# Mutating a minibinder against an Actinomycetota gluconolactonase

Target gluconolactonase, possibly a single domain: MPDLQLLVDGLDFGEGPRWHEGRLWYSDFYQGRVYAVSTDGIRETMHHIPDDQPSGLGWLPDGTLLVVAMTARKVLRVADGVATVHADLSGIATWHCNDMVVAADGTAYVGNFGWDIENDLGHPVSATLAVVRQDGSVEAGPSDLLFPNGSVITPDDSTLVVGETFGARFTAFTITDDGSLTERRTWAEVPGTAPDGCTLDADGGIWFADAAGGDLLRVTEGGTVTDTLTSPQGAFACTLGGDDGTTLFVLTAPHAGSRQAGAQDGAIWVAQVEHAGAGRP

Starting minibinder, 69 residues: RRRRRRREYLREMKAPFLKMLEALREKLESGPGMTPEKRRFLENRVEILENFLKQDEEEEEEEEEEERR

The predicted pose of the binder on its target:
């Protein structure tokens, strides 16, 4: 097993990692910032959201950054350092919005917690995905997802796979020509785990952070776990990147939740893995 | 009927948490190469899940007693 090597520290709680234009982009919930960090560990603030928690990241076809504002339940559009509302998801999201994947045509698929997991874990409420068009219009997508979290789109743009943290599974949907989601089916059962941030490789594997056990797993369709990677801290998200796509970036923290605000004890780690990333979204 | 469907729904939603707890206990038993920080992370997870499952049991017992009255 390759060992994780520290890239940077000083995070409160990192999420939404994306390899974009030669750097790892990520959000830090409680620092209220979107960062980009080079493989040499040079970190730059790319945007600051002073009154919310940034999470999911993606880009429109014209290169405009989209950022999920978690507690406001909005997707923000960031151009020239200025954020404006791209979409308001409060009519669909029943709790904080989180992970987002943006398709090549600019359609975004955005999950939400469904319910207040931090204060009311025992009363789960399933979530409905938001389908956000490039022009910012919002439609309800599939419902009955138990904490939709990390998601990936296959390179042929045909399939969305969504990790359901508290369902211990990955659920697949067919993406139609107009970006709608149909044909719900199980992609993999991963019992005993809590899928969080994830990434697809070119050989059909999904690496995911298991927010319960704190490690990384690689799973293929049907549920075979082919690899594991032990993390020094709880792992909450990962993505593939680097020049040849074989660097797995892992975002970690000692705890999840609001106790991490100001803690600065989370980190980003790297390992080299066999299977290269599948590419964007 | 609604109360019974709600209780059944909550029990089915708890099944992943029970499997999660089992997996965490197993990892704590088999992890001699685990860092102290990681062990603490897992122990905290176990405590949270155990407290949640215990509290939920108590709520079900109270609801059943009220229904009998």
């Amino acid at each position: 097993m390759p060992d994780l090597q520290l890239l940077v520290d000083g995070l409160d709680f990192g999420e939404g990692p994306r390899w974009h234009e030669g750097r790892l982009w990520y959000s830090d919930f409680y620092q209220g910032r979107v960062y980009a960090v080079s493989t040499d560990g040079i970190r730059e603030t790319m945007h600051h959201i002073p009154d919310d928690q940034p999470s999911g990241l993606g880009w429109l076809p014209d290169g405009t950054l989209l950022v999920v504002a978690m507690t406001a339940r909005k997707v923000l559009r960031v151009a020239d350092g200025v954020a404006t509302v791209h979409a308001d998801l409060s009519g669909i999201a029943t709790w904080h919005c989180n992970d987002m994947v943006v398709a090549a045509d600019g359609t975004a698929y955005v999950g939400n917690f469904g319910w207040d997991i931090e204060n009311d874990l025992g009363h789960p409420v399933s979530a409905t995905l938001a389908v956000v068009r490039q022009d910012g219009s919002v439609e309800a997508g599939p419902s009955d997802l138990l904490f939709p979290n990390g998601s990936v789109i296959t390179p042929d743009d045909s399939t969305l796979v969504v990790g359901e943290t508290f369902g211990a599974r990955f659920t697949a949907f067919t993406i139609t020509d107009d970006g709608s989601l149909t044909e719900r089916r199980t992609w993999a059962e991963v019992p005993g785990t809590a899928p969080d941030g994830c990434t697809l490789d070119a050989d059909g594997g999904i690496w995911f952070a298991d927010a319960a056990g704190g490690d990384l797993l690689r799973v293929t369709e049907g549920g075979t776990v082919t690899d594991t990677l032990t993390s020094p801290q709880g792992a909450f998200a990962c993505t593939l990147g680097g020049d040849d796509g074989t660097t797995l970036f892992v975002l970690t923290a000692p705890h999840a939740g609001s106790r991490q605000a100001g803690a600065q004890d989370g980190a980003i780690w790297v390992a080299q893995v066999e299977h290269a990333g599948a590419g964007r979204p | 009927r609604r109360r019974r469907r709600r209780r059944e729904y909550l029990r089915e939603m708890k099944a992943p948490f029970l499997k999660m707890l089992e997996a965490l206990r197993e990892k704590l038993e088999s992890g001699p190469g685990m860092t102290p920080e990681k062990r603490r992370f897992l122990e905290n997870r176990v405590e949270i899940l155990e407290n949640f499952l215990k509290q939920d049991e108590e709520e079900e017992e109270e609801e059943e007693e009220e229904e009998r009255r």

The site is built largely from loops. Binder helix 1 runs from target Pro124 and Leu146, past Phe166, to Ala212 and Asp215. Helix 2 returns alongside it, covering target Gln233, Gly234 and Phe236. All structures and binding outcomes here are computed, with nothing measured at the bench.

## The central contacts of both helices

Round 1 combines F17W, K38N and F41N, and predicted binding is greatly reduced. The variant cannot be placed reliably. Asparagine would forfeit binder Lys38's salt bridge to target Asp215 and Phe41's ring packing against target Phe236, while tryptophan may crowd target Phe166. Any of these could be responsible.

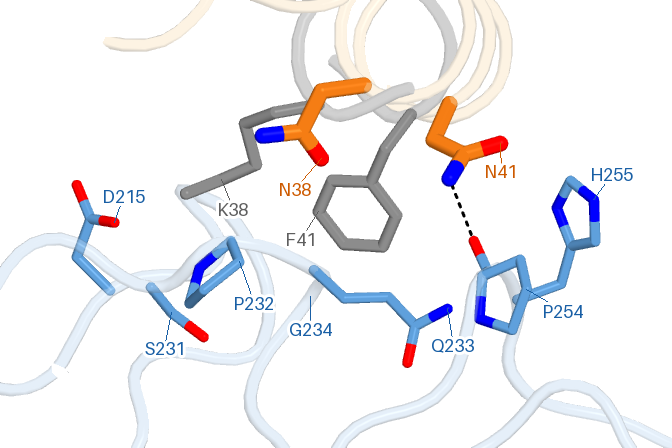
K38N and F41N near target Asp215, Gln233 and Gly234, with old side chains gray, new ones orange and target residues blue. The close-ups each come from a single predicted structure, whose polar contacts are dashed; some don't hold up in repeat predictions, and the text doesn't count them.

Round 2, with M20F, L24V and Q55L, is predicted to bind more tightly and becomes the incumbent, the best design so far. Binder Phe20 extends beyond target Ala212 to Ala168 and the Gly192–Ala194 loop. Val24 still meets target Ala212, and Leu55 grazes target Gly122. Added nonpolar contact may help, but the mutations' shares cannot be separated.

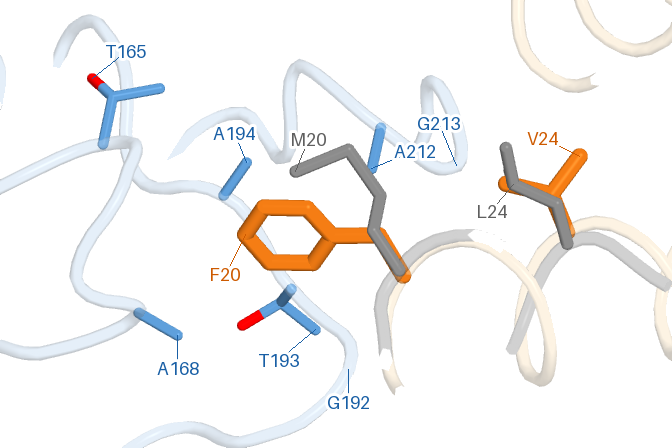
M20F and L24V near target Ala168, Thr193 and Ala212.

Round 3 tries K27Y and F41Y and scores far below the incumbent, with no dependable placement. Tyrosine cannot reproduce binder Lys27's salt bridge to target Asp215. At position 41, its hydroxyl may fit poorly against target Gly214, Gly234 and Phe236.

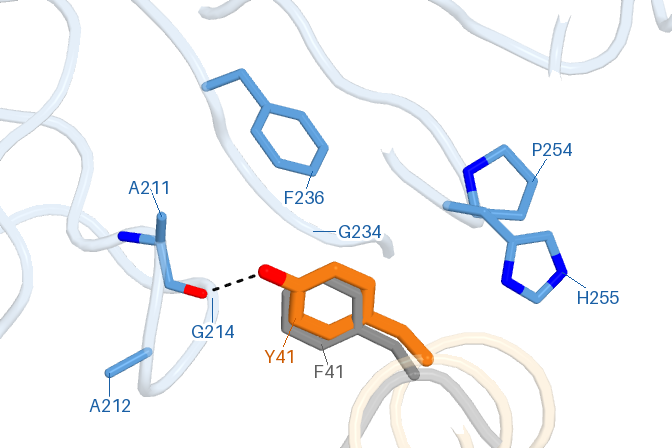
F41Y beside target Gly214, Gly234 and Phe236.

## Helix 1 and the surface around target Leu146 and Phe166

In round 4, E12R, F17E and V24A are expected to reduce affinity sharply. The bound arrangement is uncertain, but the old contacts suggest reasons. Binder Glu12 pairs with target Arg169, which arginine would repel. Glutamate brings charge to the ring of target Phe166, and alanine offers target Ala212 less surface.

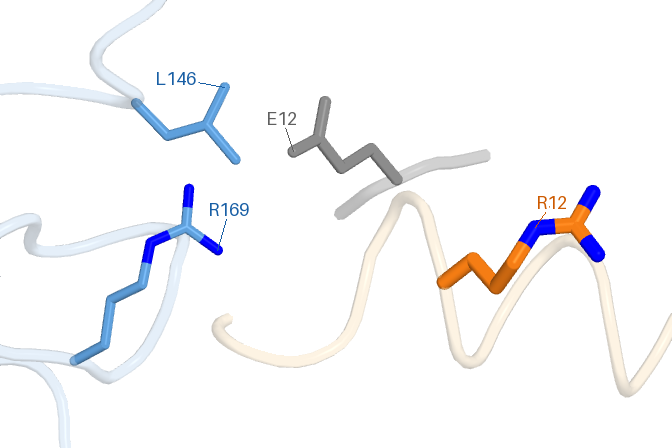
E12R, overlaid on the earlier design's pose, beside target Leu146 and Arg169.

Round 5 makes M13I, E37T and R45Q, leaving predicted binding essentially unchanged. Binder Ile13 keeps target Pro124 but trades Trp115 and Phe166 for Leu146. Thr37 loses the hydrogen bond to target Gln233, while Gln45 bonds to the target backbone at Ala212 as well as Ala211. Gains may offset losses, and the incumbent stays.

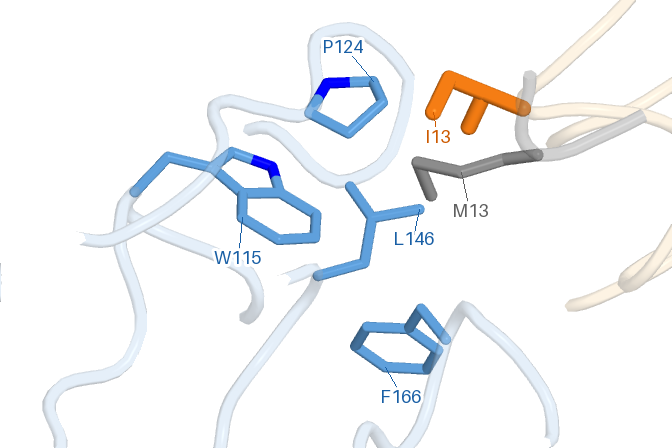
M13I among target Trp115, Pro124, Leu146 and Phe166.

With P16R, F17L and R45A, round 6 is predicted to bind far more weakly. No clear binding mode emerges. Alanine cannot make binder Arg45's hydrogen bond to the backbone of target Ala211, leucine removes the ring facing target Phe166, and arginine may fit badly at target Gly167.

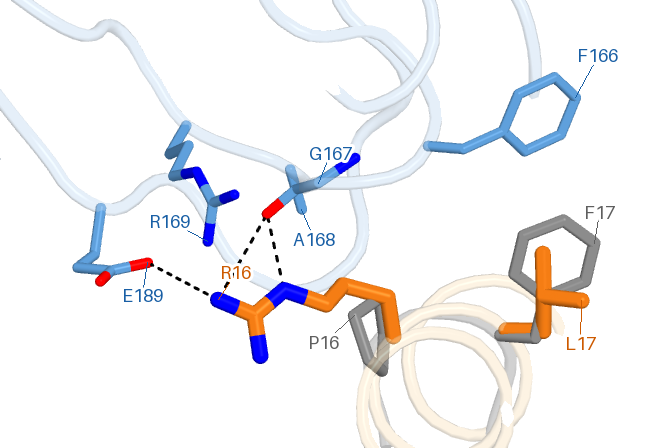
P16R and F17L near target Phe166, Gly167 and Arg169.

Round 7 pairs Y9M with P16N, and predicted binding is improved. Binder Met9 gives up tyrosine's hydrogen bonds to target Ser126 and Asp144 but reaches Leu146. Asn16 still rests on target Gly167 and now bonds to the backbone there and at Phe166, which proline's side chain cannot do. Either change could explain the gain, and both carry forward.

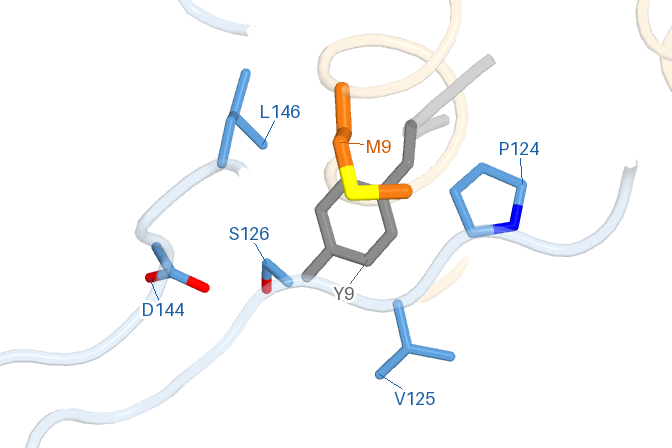
Y9M beside target Pro124, Ser126, Asp144 and Leu146.

## Binder position 20 and the target's Gly192 loop

Round 8 introduces F20M, E37T and K54R and scores about level with the incumbent. Binder Met20 loses target Phe166 and Ala168 yet still covers Gly192–Ala194 and Ala212, suggesting that a flexible chain can serve here. Thr37 shifts from target Gln233 to Pro254, and position 54 makes no lasting contact either way. Nothing is kept.

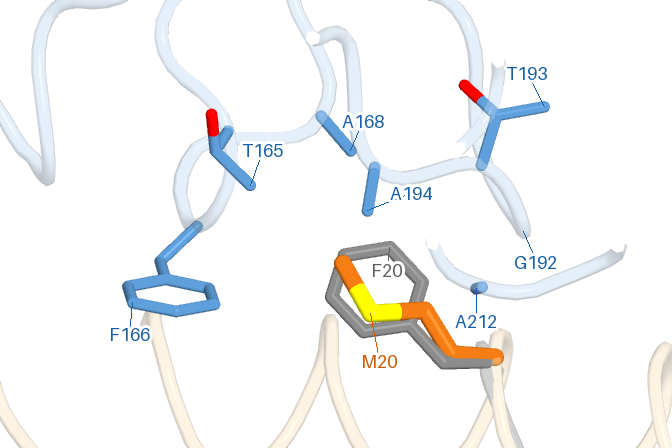
F20M near target Phe166, Ala168 and Ala212.

In round 9, F20M and T35S have little effect on predicted affinity. Binder Met20 packs as in the previous round. Ser35 only brushes target Pro232, losing threonine's hydrogen bond to its backbone, so that bond appears dispensable. The incumbent stands.

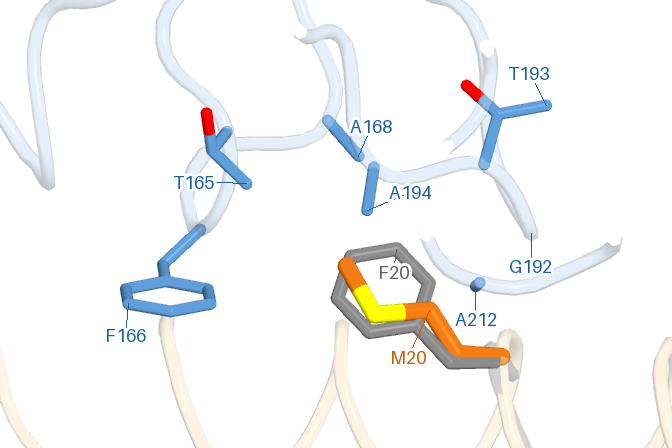
F20M against target Gly192, Thr193 and Ala194.

Round 10 couples F20M with F41H, and predicted binding is again about the same. Binder Met20 repeats its contacts. His41 preserves the packing on target Gly214, Gly234 and Phe236 and adds hydrogen bonds to the Ala211 and Ala212 backbone. A compact polar ring seems acceptable here, though neither mutation is adopted.

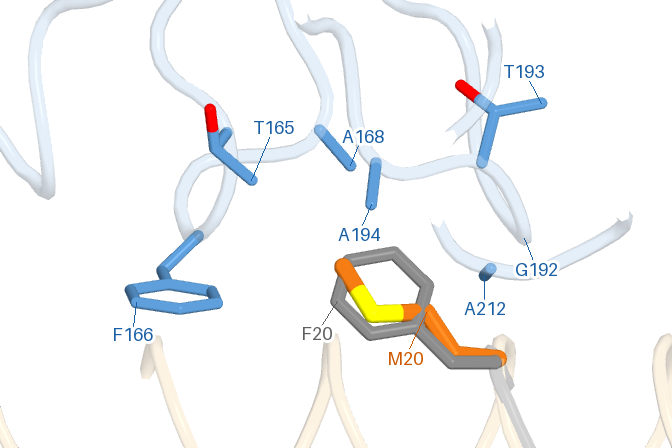
F20M with target Thr165, Phe166 and Ala194.

## Around target Pro124 and Ala212

R6Y, T35S and R45Q make up round 11, which roughly ties the incumbent and does not replace it. Each new residue retains its predecessor's hydrogen bond to the target backbone, at Pro124, Pro232 and Ala211 respectively. Binder Gln45 adds one to target Ala212. These sites apparently do not require positive charge.

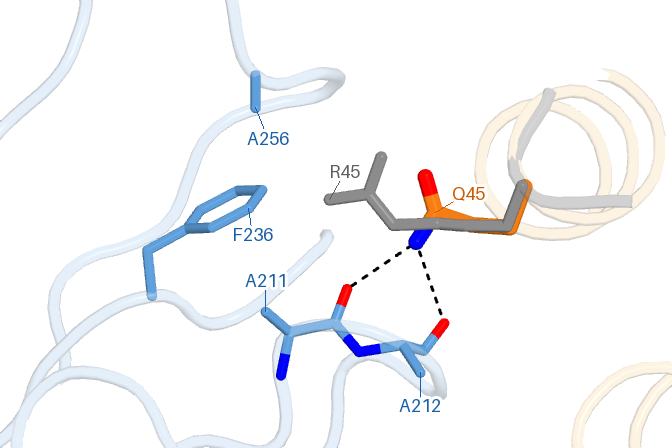
R45Q beside target Ala211, Ala212 and Phe236.

Round 12 brings together R6Y, F20M and D56L and is expected to enhance affinity. Binder Leu56 packs against target Pro124, whereas aspartate had no stable partner, and binder Phe52 moves from that proline to target Trp115 and Phe166. Tyr6 lacks arginine's bond to the target backbone, and Met20 covers less than phenylalanine did. Better nonpolar packing along helix 2 is a plausible cause, although D56L is never tested alone. All three mutations enter the incumbent.

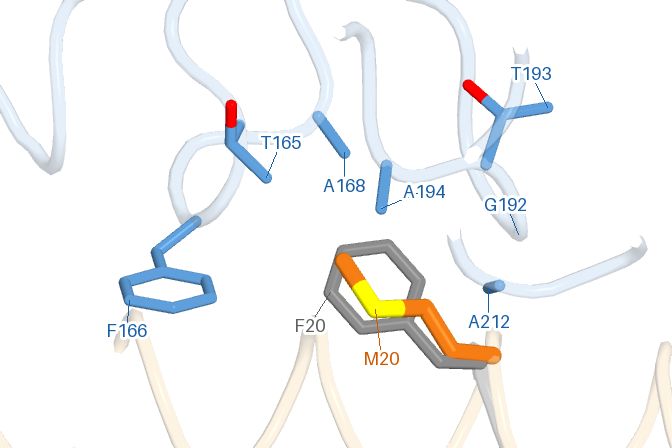
F20M among target Ala168, Gly192 and Ala212.

## Helix 2 and the flanking target loops

Round 13 tests E37T, K38L and E57Q, with no appreciable change in predicted binding. Binder Leu38 loses the salt bridge to target Asp215 and the bond to the Ser231 backbone. Thr37 touches target Gln233 without hydrogen bonding, and position 57 remains unengaged. The contacts do not explain why these losses cost so little. The incumbent is retained.

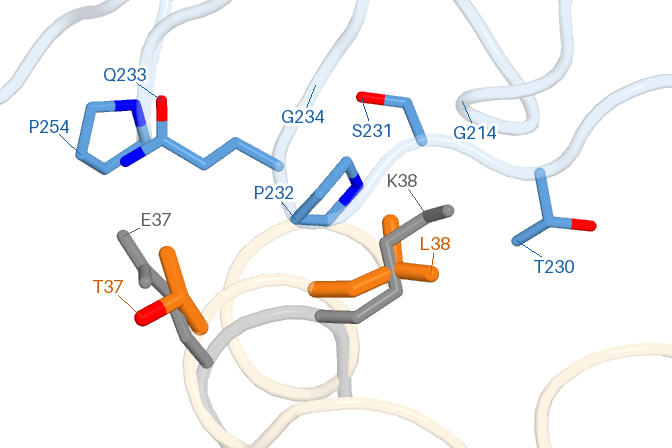
K38L and E37T near target Ser231, Gln233 and Pro254.

With N44E and I48W, round 14 scores on a par with the incumbent. Binder Glu44 turns a glancing contact into a hydrogen bond with target His255 and a salt bridge with Arg259. Trp48 reaches target Ile117, Leu121 and Phe166, where isoleucine had no consistent contact. The cost of shedding water or ordering side chains may cancel these gains. Neither mutation is kept.

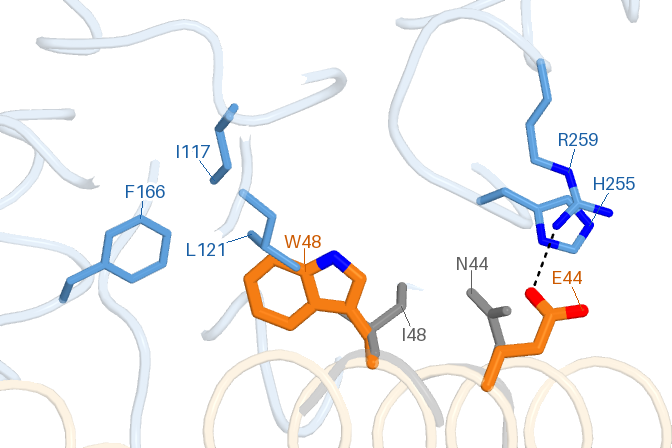
I48W and N44E near target Leu121, Phe166, His255 and Arg259.

## The whole interface

The best design comes from round 12 and carries R6Y, Y9M, P16N, L24V, Q55L and D56L, with Met20 restored. Its interface is confidently modelled, and it is predicted to bind far more tightly than the start.

Final sequence: RRRRRYREMLREMKANFLKMLEAVREKLESGPGMTPEKRRFLENRVEILENFLKLLEEEEEEEEEEERR

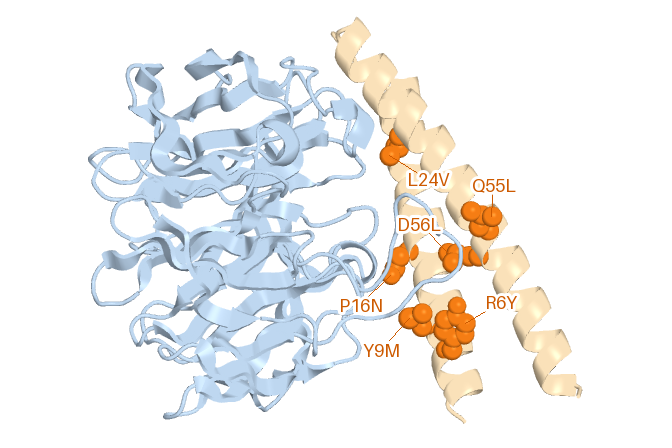
The final complex, with the target pale blue, the binder pale orange and side chains that differ from the start as orange spheres.

The predictions favor nonpolar binder residues at 9, 13, 52, 55 and 56, covering the target surface formed by Trp115, Leu121, Pro124, Leu146 and Phe166. They accept methionine or phenylalanine at binder position 20, and phenylalanine or histidine at 41. The favored polar contacts are binder Asn16 and an arginine or glutamine at 45 bonding to target backbone, Glu12 pairing with target Arg169, and Lys27 with target Asp215. Binder positions 35, 37 and 38 appear more forgiving.

The predictions argue against replacing binder Phe17, reversing the charge at 12, removing it at 27, or placing arginine at 16, asparagine or tyrosine at 41, or alanine at 24 or 45. Each warning rests on combined mutations, so the individual culprits remain uncertain.